# Fitting a nanobody to an acidic helical face of a Hyphomicrobiales toxin

The helical site on this Hyphomicrobiales toxin posed a mixed chemical problem. A tyrosine, a valine and a leucine offered a nonpolar patch, but aspartates and a glutamate lay nearby. Carboxylates are costly to remove from water, so a binder had to cover the patch while providing partners for any charges it buried.

Target sequence, possibly one domain of the toxin: MALRLTRQAEQDLDDIYVDSAGQFGLRQAAHYGDSLDACLNLLATHPFMARERTELTGSVRVHAHGSHLVVYEIERGDVVVLRVLHQRCDWEGMI

Starting nanobody (VHH): DVQLVESGGGLVQPGGSLRLSCAASESISGIPRVAWYRQGPGEQRELVAVILISHPALYADSVKGRFTISRDNAKNMVYLLMSNLRPEDTAVYYCNRNIGPPWGQGTQVTVSS

Computed backbone of the complex, before any changes:
């Protein structure tokens, strides 16, 4: 089972890193970025750990990490990360 | 699963330049971030530069304007071009896709007159 990122998820991760660096400094941004990467790898090994959210558009799953939500789906046995969004934004409207 | 190997260090005079290389064992086109770190004698490892997917690279304040990180996906290489080197840049330099272990052996840069 492979881990894939949509282009929007890649931009979300870059935005998080840049925002963290500006707000807390580069060292903290690197720490949080590493923890997010570890979280994505964990999801790749345990794709069903978050329940399917049938009340949302499509068959997405949502996993919280720190102040962010990893929105993903399982496609042909692969974990596809769709978005990585801040918990306090209108993330349901952005899916 | 991706192995990263540093090279290109050496002895250089203050004001000189070096280009460090980070060779990947697999394609780096799918790796969202690669960073250079350094560790001076008796110091903690510090992040120096990070290359991102779409945004401009980020740099530690101590190296802004002097160091440039770049990647060559065709060659599976990440580079750190260091210019106007100072004695305080003396350190072992590491490249890594993650902050934590495992770290490579690094490449020594010594800036001395």
């Amino acid at each position: 089972m492979a881990l894939r990122l949509t282009r929007q998820a890649e931009q979300d991760l870059d935005d998080i890193y840049v925002d963290s660096a500006g707000q807390f400094g580069l060292r903290q941004a690197a720490h949080y970025g590493d923890s997010l990467d570890a979280c994505l790898n964990l999801l790749a090994t345990h794709p069903f750990m978050a329940r399917e959210r049938t009340e949302l558009t499509g068959s997405v799953r949502v996993h919280a990490h720190g102040s962010h939500l990893v929105v993903y789906e399982i496609e042909r046995g692969d974990v596809v990360v769709l978005r990585v969004l801040h918990q306090r934004c209108d993330w349901e409207g952005m899916i | 699963d991706v192995q990263l190997v540093e090279s290109g260090g050496g002895l250089v005079q203050p004001g000189g330049s070096l280009r460090l290389s980070c060779a990947a064992s697999e394609s780096i086109s799918g790796i969202p971030r690669v960073a250079w770190y350094r560790q001076g004698p008796g110091e903690q490892r510090e992040l120096v530069a990070v290359i991102l997917i779409s945004h401009p690279a980020l740099y530690a304040d101590s190296v802004k304007g002097r160091f440039t990180i770049s990647r060559d996906n065709a060659k599976n290489m990440v580079y750190l071009l260091m210019s106007n080197l100072r004695p305080e840049d003396t350190a072992v330099y590491y490249c890594n896709r993650n902050i934590g272990p495992p770290w490579g052996q690094g490449t020594q840069v010594t800036v001395s007159s």

Nothing was measured: the structures were modelled, and each outcome came from comparing computed assessments of the interface. Residues were numbered sequentially along each chain, without an antibody numbering scheme.

In the starting model, the binder's Arg33 in CDR1 and Val50, Leu52 and Leu58 in CDR2 gathered around target Tyr17. Binder residues 53 to 55 ran along target Asp14, framework Leu47 met target Leu26, and Ile99 in CDR3 reached target Ala30 and Asp34. Each variant was made from the best design so far and compared with it.

## 1. Arginine 97 to isoleucine

The binder's Arg97, in CDR3, only grazed target Asp37. With isoleucine in its place, predicted binding was essentially unchanged, and the starting design was retained. Ile97 made no persistent contact with the target, suggesting that the arginine's charge had contributed little.

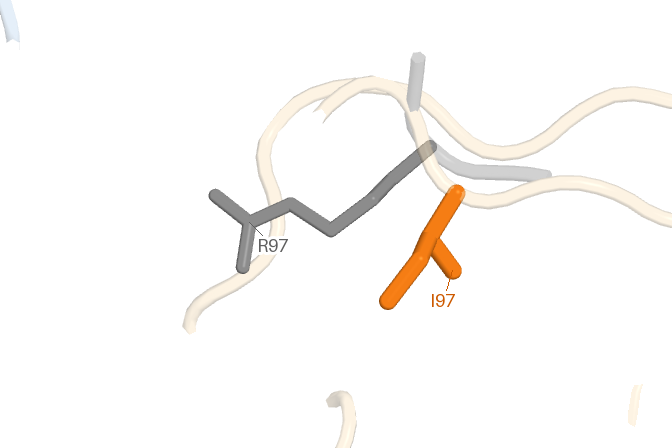
Arginine 97 to isoleucine, with the old side chain gray and the new one orange; target residues, blue in close-ups, were too distant to draw here. The close-ups each come from a single predicted structure, whose polar contacts are dashed; only those that persist from model to model count as bonds in the text.

## 2. Leucine 52 to proline

Leu52 in the binder's CDR2 rested against target Tyr17. Proline made predicted binding far weaker and was discarded. The model could not place this variant reliably, so there were no new contacts to interpret. Proline may have both removed leucine's reach toward the ring and constrained the backbone leading into the loop.

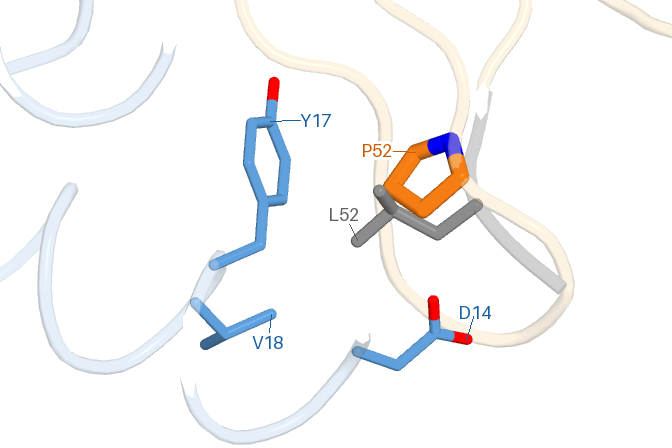
Leucine 52 to proline, shown with target Asp14, Tyr17 and Val18.

## 3. Leucine 52 to valine

This mutation shortened the same binder side chain beside target Tyr17 while keeping it nonpolar. Predicted affinity fell sharply, and leucine stayed. Again no dependable pose emerged. Valine branches closer to the backbone than leucine, so the position probably required a particular length and shape as well as hydrophobicity.

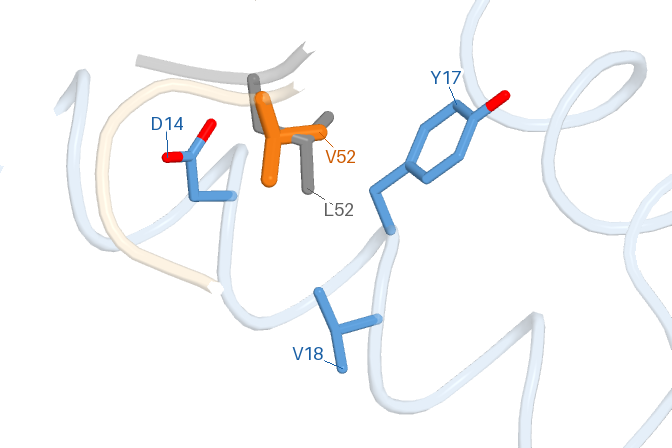
Leucine 52 to valine, beside target Asp14, Tyr17 and Val18.

## 4. Serine 54 to leucine

The binder's Ser54, in CDR2, hydrogen bonded to target Asp14 through both its backbone and its hydroxyl. Predicted binding was stronger with leucine, and this variant became the best design so far.

Leu54 kept the backbone bond and lay against target Arg7, Glu10 and Gln11. Elsewhere, binder Ile53 gained contact with target Leu13, and binder Asn98 with target Asp34. Long polar side chains have hydrocarbon stems that a leucine can cover, and the broader fit may have outweighed the lost hydroxyl bond.

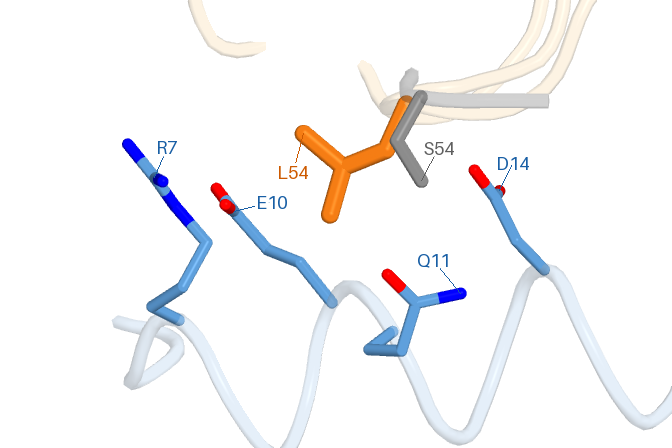
Serine 54 to leucine, with target Arg7, Glu10, Gln11 and Asp14.

## 5. Valine 50 to tryptophan

Val50 in the binder's CDR2 presented a small nonpolar group to target Tyr17. Tryptophan greatly reduced predicted binding and was not kept. The indole reached target Ala29 and Ala30 as well as Tyr17, but binder Leu58 lost Tyr17 and binder Ile53 lost target Leu13. The large ring seemed to win its own contacts by displacing the rest of CDR2.

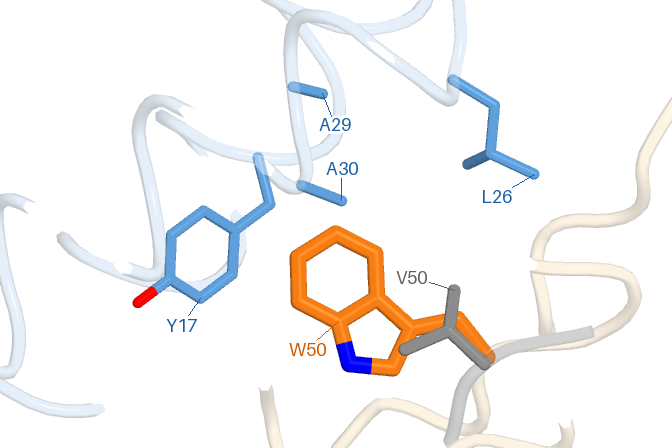
Valine 50 to tryptophan, among target Tyr17, Leu26, Ala29 and Ala30.

## 6. Arginine 97 to tyrosine

In the design carrying Leu54, binder Arg97 made only glancing contact with target Asp34. Tyrosine left predicted affinity about level, so arginine remained. Tyr97 found no lasting partner, and neighbouring Asn98 lost its contact with target Asp34. As with isoleucine, the likely explanation was that this side chain lay outside the working interface.

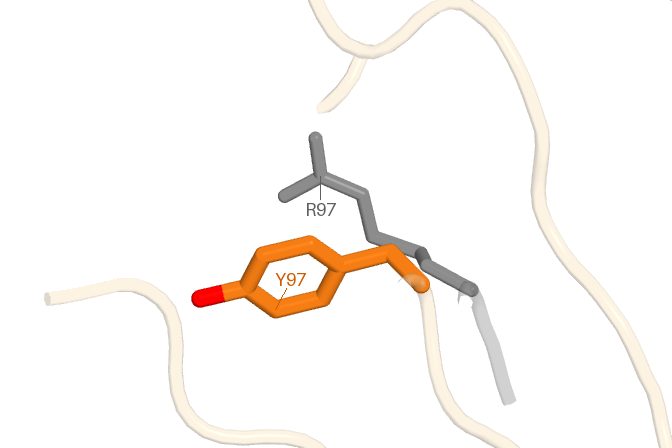
Arginine 97 to tyrosine, with no target residue near enough to draw.

## 7. Leucine 52 to lysine

A flexible, positively charged side chain replaced the binder leucine that touched target Tyr17. Predicted binding was much weaker, and the mutation was dropped. The variant had no trustworthy placement on the target. Despite the acidic residues nearby, an ammonium group probably suited this nonpolar spot poorly, and the unbranched chain lacked leucine's shape.

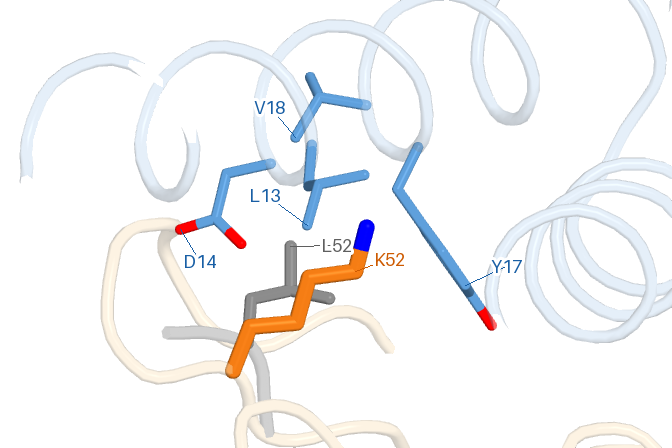
Leucine 52 to lysine, laid onto the earlier design's pose with target Leu13, Asp14, Tyr17 and Val18.

## 8. Leucine 54 to glycine

Binder Leu54 contacted target Arg7, Glu10 and Gln11, while its backbone bonded to Asp14. Predicted affinity fell when the side chain was removed, so leucine was retained. The nanobody adopted a different pose, in which Gly54 had no stable target contact. Glycine's extra flexibility may have loosened the loop that presented the backbone to target Asp14.

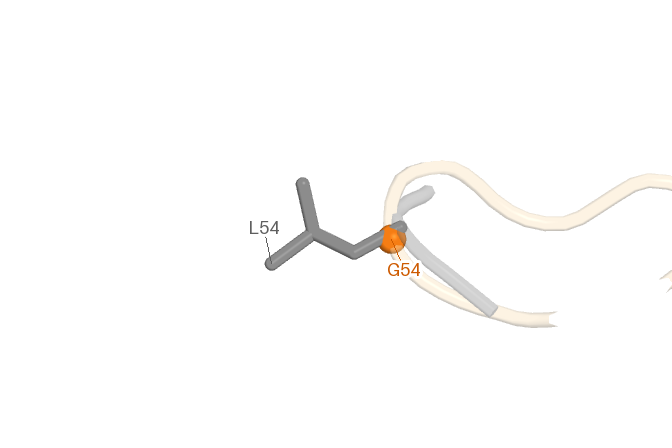
Leucine 54 to glycine, with the old binder laid onto the new pose and no target residue close enough to draw.

## 9. Leucine 52 to proline, with Leu54 present

Proline again replaced binder Leu52 at its contact with target Tyr17, this time in the design carrying Leu54. Predicted binding was severely reduced, and Leu52 stayed. The model again settled on no reliable arrangement. Leu54 evidently could not compensate for the change two residues away.

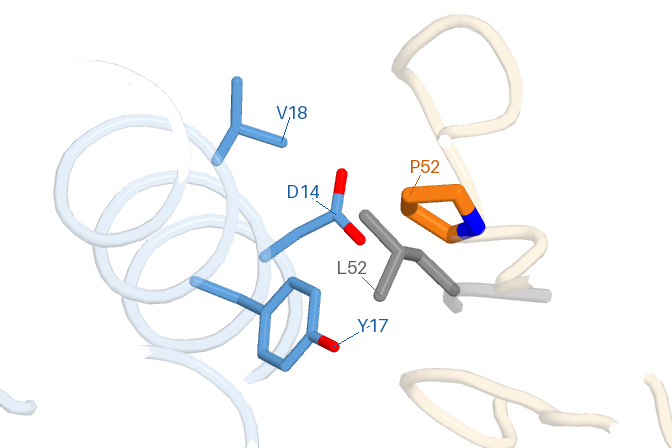
Leucine 52 to proline, near target Asp14, Tyr17 and Val18.

## 10. Leucine 54 to asparagine

This variant put a polar amide where the binder's leucine had met target Arg7, Glu10 and Gln11. Predicted binding was about the same, and Leu54 was carried forward.

Asn54 kept only the backbone bond to target Asp14, while binder Ile99 gained contact with target Arg27. Leucine's nonpolar packing was therefore not the only way to reach this level. Asparagine, similar in size and branching, may have supported the loop comparably, or the distant gain may have offset a local loss.

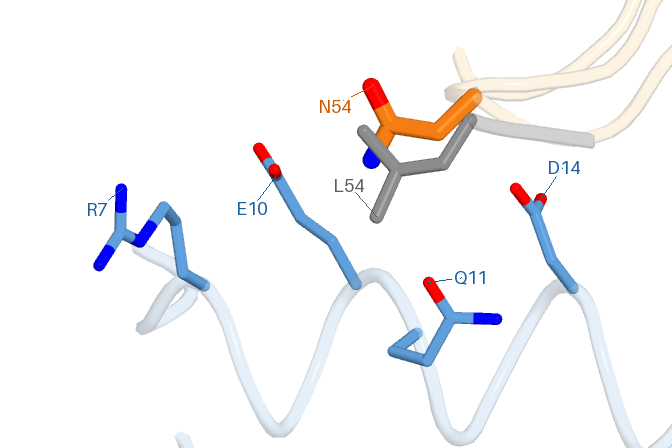
Leucine 54 to asparagine, with target Arg7, Glu10, Gln11 and Asp14.

## 11. Asparagine 98 to serine

Asn98 in the binder's CDR3 leaned on target Asp34. Serine improved predicted binding, and the variant carrying both Leu54 and Ser98 became the best design so far.

Ser98 scarcely reached Asp34, while binder Ile99 gained contact with target Arg27. A smaller residue may have let CDR3 settle more comfortably. However, the same Arg27 contact had appeared in variant 10 without a net benefit, so the contacts did not fully explain the gain.

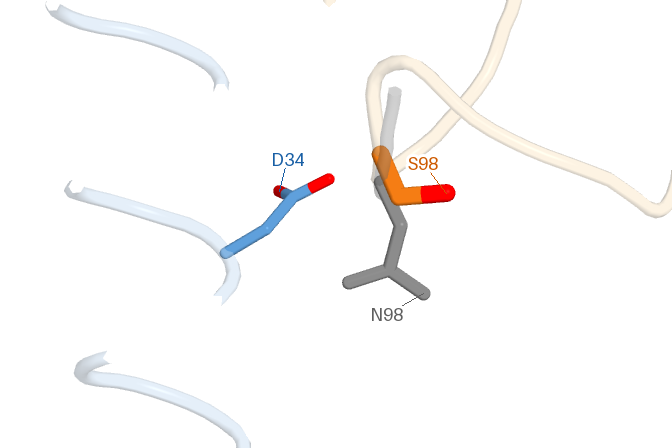
Asparagine 98 to serine, beside target Asp34.

## 12. Isoleucine 99 to alanine

Binder Ile99 in CDR3 now touched target Arg27, Ala30 and His31, and its backbone bonded to Asp34. Trimming it to alanine hardly changed predicted affinity, and isoleucine was kept.

Ala99 preserved the Ala30 contact and the backbone bond. A backbone hydrogen bond from the binder's framework Arg45 to target Arg27 disappeared, as did the contact of binder Ile53 with target Leu13. These interactions, like most of the isoleucine's bulk, appeared dispensable.

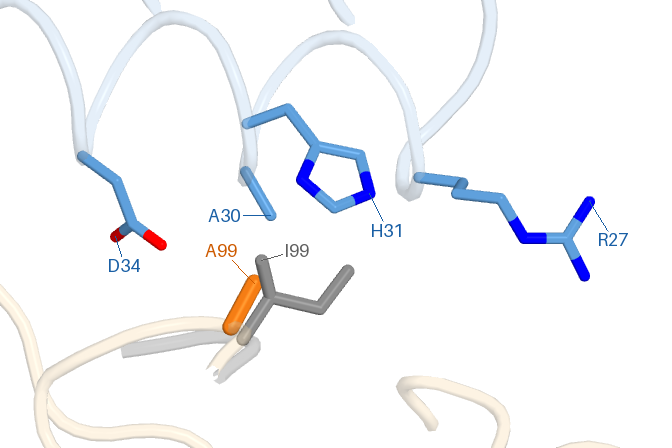
Isoleucine 99 to alanine, with target Arg27, Ala30, His31 and Asp34.

## 13. Arginine 33 to lysine

The binder's Arg33 lay against target Tyr17 and Gly33, hydrogen bonded to that glycine's backbone, and formed a salt bridge with Asp37. Predicted binding held steady with lysine, and arginine remained. Lys33 lost the glycine interactions but kept Tyr17 and the salt bridge. A long hydrocarbon stem ending in a positive charge seemed sufficient.

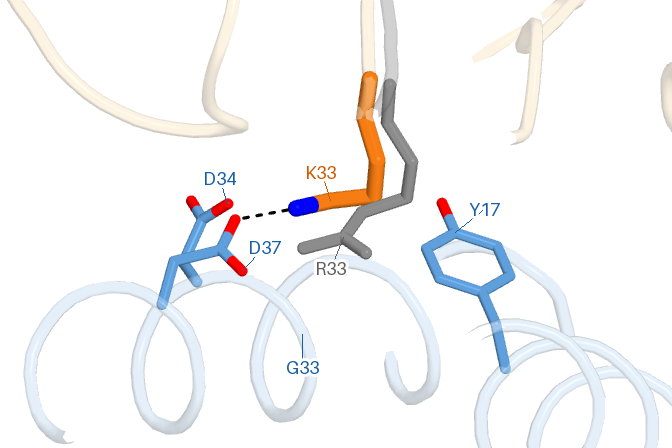
Arginine 33 to lysine, with target Tyr17, Gly33, Asp34 and Asp37.

## 14. Leucine 58 to phenylalanine

Leu58 in the binder's CDR2 covered the patch formed by target Tyr17, Val18 and Leu26. With phenylalanine, predicted binding was weaker, and the mutation was set aside.

Phe58 kept those partners and added target Ala21. Binder Arg33 gained a salt bridge to target Asp34, and binder Leu52 and Leu54 gained packing against target Asp14. However, binder His55 lost both its packing and its backbone bond to Asp14, and binder Arg45 lost its bond to target Arg27. The ring probably shifted CDR2, leaving Asp14 more covered by hydrocarbon and less well hydrogen bonded.

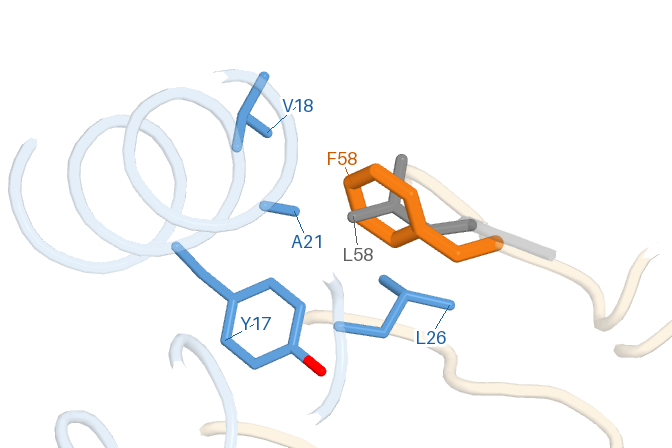
Leucine 58 to phenylalanine, with target Tyr17, Val18, Ala21 and Leu26.

## 15. Leucine 52 to tyrosine

Here an aromatic ring replaced binder Leu52 next to target Tyr17. Predicted affinity fell steeply, leaving the best design so far in place. No bound arrangement could be assigned with confidence. Taken with proline, valine and lysine, this suggested a closely fitted space that tyrosine overfilled.

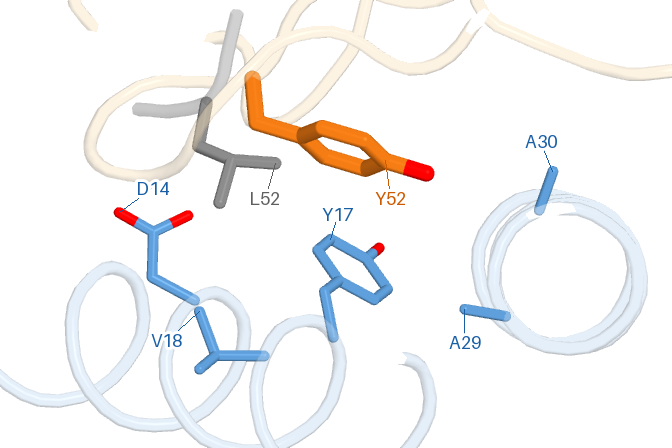
Leucine 52 to tyrosine, with target Asp14, Tyr17, Val18, Ala29 and Ala30.

## 16. Isoleucine 99 to serine

A small polar residue replaced binder Ile99, whose side chain spanned target Arg27, Ala30 and His31. Predicted binding was effectively unchanged, and isoleucine stayed.

Ser99 kept target Ala30 and the backbone bond to Asp34, adding a hydroxyl bond to that aspartate. Binder Leu52 gained contact with target Asp14, while the binder's Arg45 and Ile53 lost the same interactions as in variant 12. The backbone bond and Ala30 contact, shared by isoleucine, alanine and serine, plausibly mattered more than side chain identity.

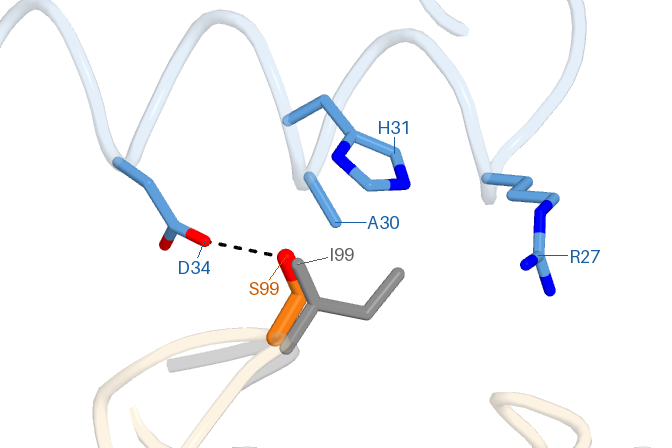
Isoleucine 99 to serine, with target Arg27, Ala30, His31 and Asp34.

## The resulting design and the target's preferences

Variant 11 was the best overall, combining serine 54 to leucine with asparagine 98 to serine. Its predicted binding was far stronger than that of the starting nanobody, and its interface was modelled with confidence.

Final sequence: DVQLVESGGGLVQPGGSLRLSCAASESISGIPRVAWYRQGPGEQRELVAVILILHPALYADSVKGRFTISRDNAKNMVYLLMSNLRPEDTAVYYCNRSIGPPWGQGTQVTVSS

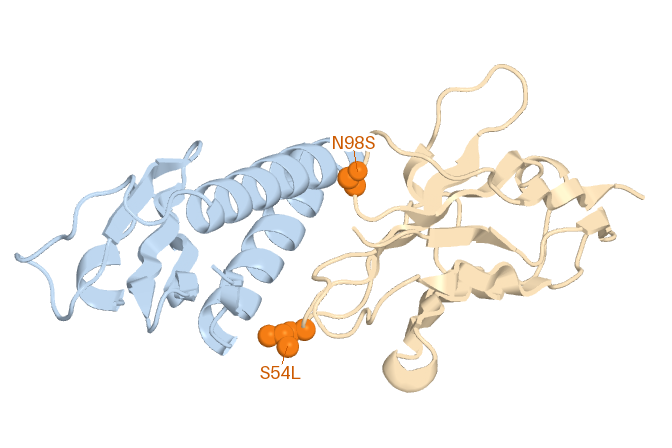
The whole final complex, with the target pale blue, the binder pale orange and the mutated side chains Leu54 and Ser98 as orange spheres.

The predictions favored closely fitted aliphatic side chains around target Tyr17: valine at binder position 50 and leucines at 52 and 58. Around this core, the preferred design met the target's acids with backbone hydrogen bonds from binder residues 53 to 55 to Asp14, a backbone bond from residue 99 to Asp34, and a salt bridge from position 33 to Asp37, for which arginine or lysine served.

At binder position 54, the predictions preferred leucine to serine or glycine, with asparagine about as good as leucine. At 98 they preferred the smaller serine to asparagine, while 97 and 99 tolerated the replacements tried. The changes they argued against were any tested substitute for Leu52, glycine at 54, and bulky aromatics at 50 or 58, which reached more of the target but lowered predicted affinity.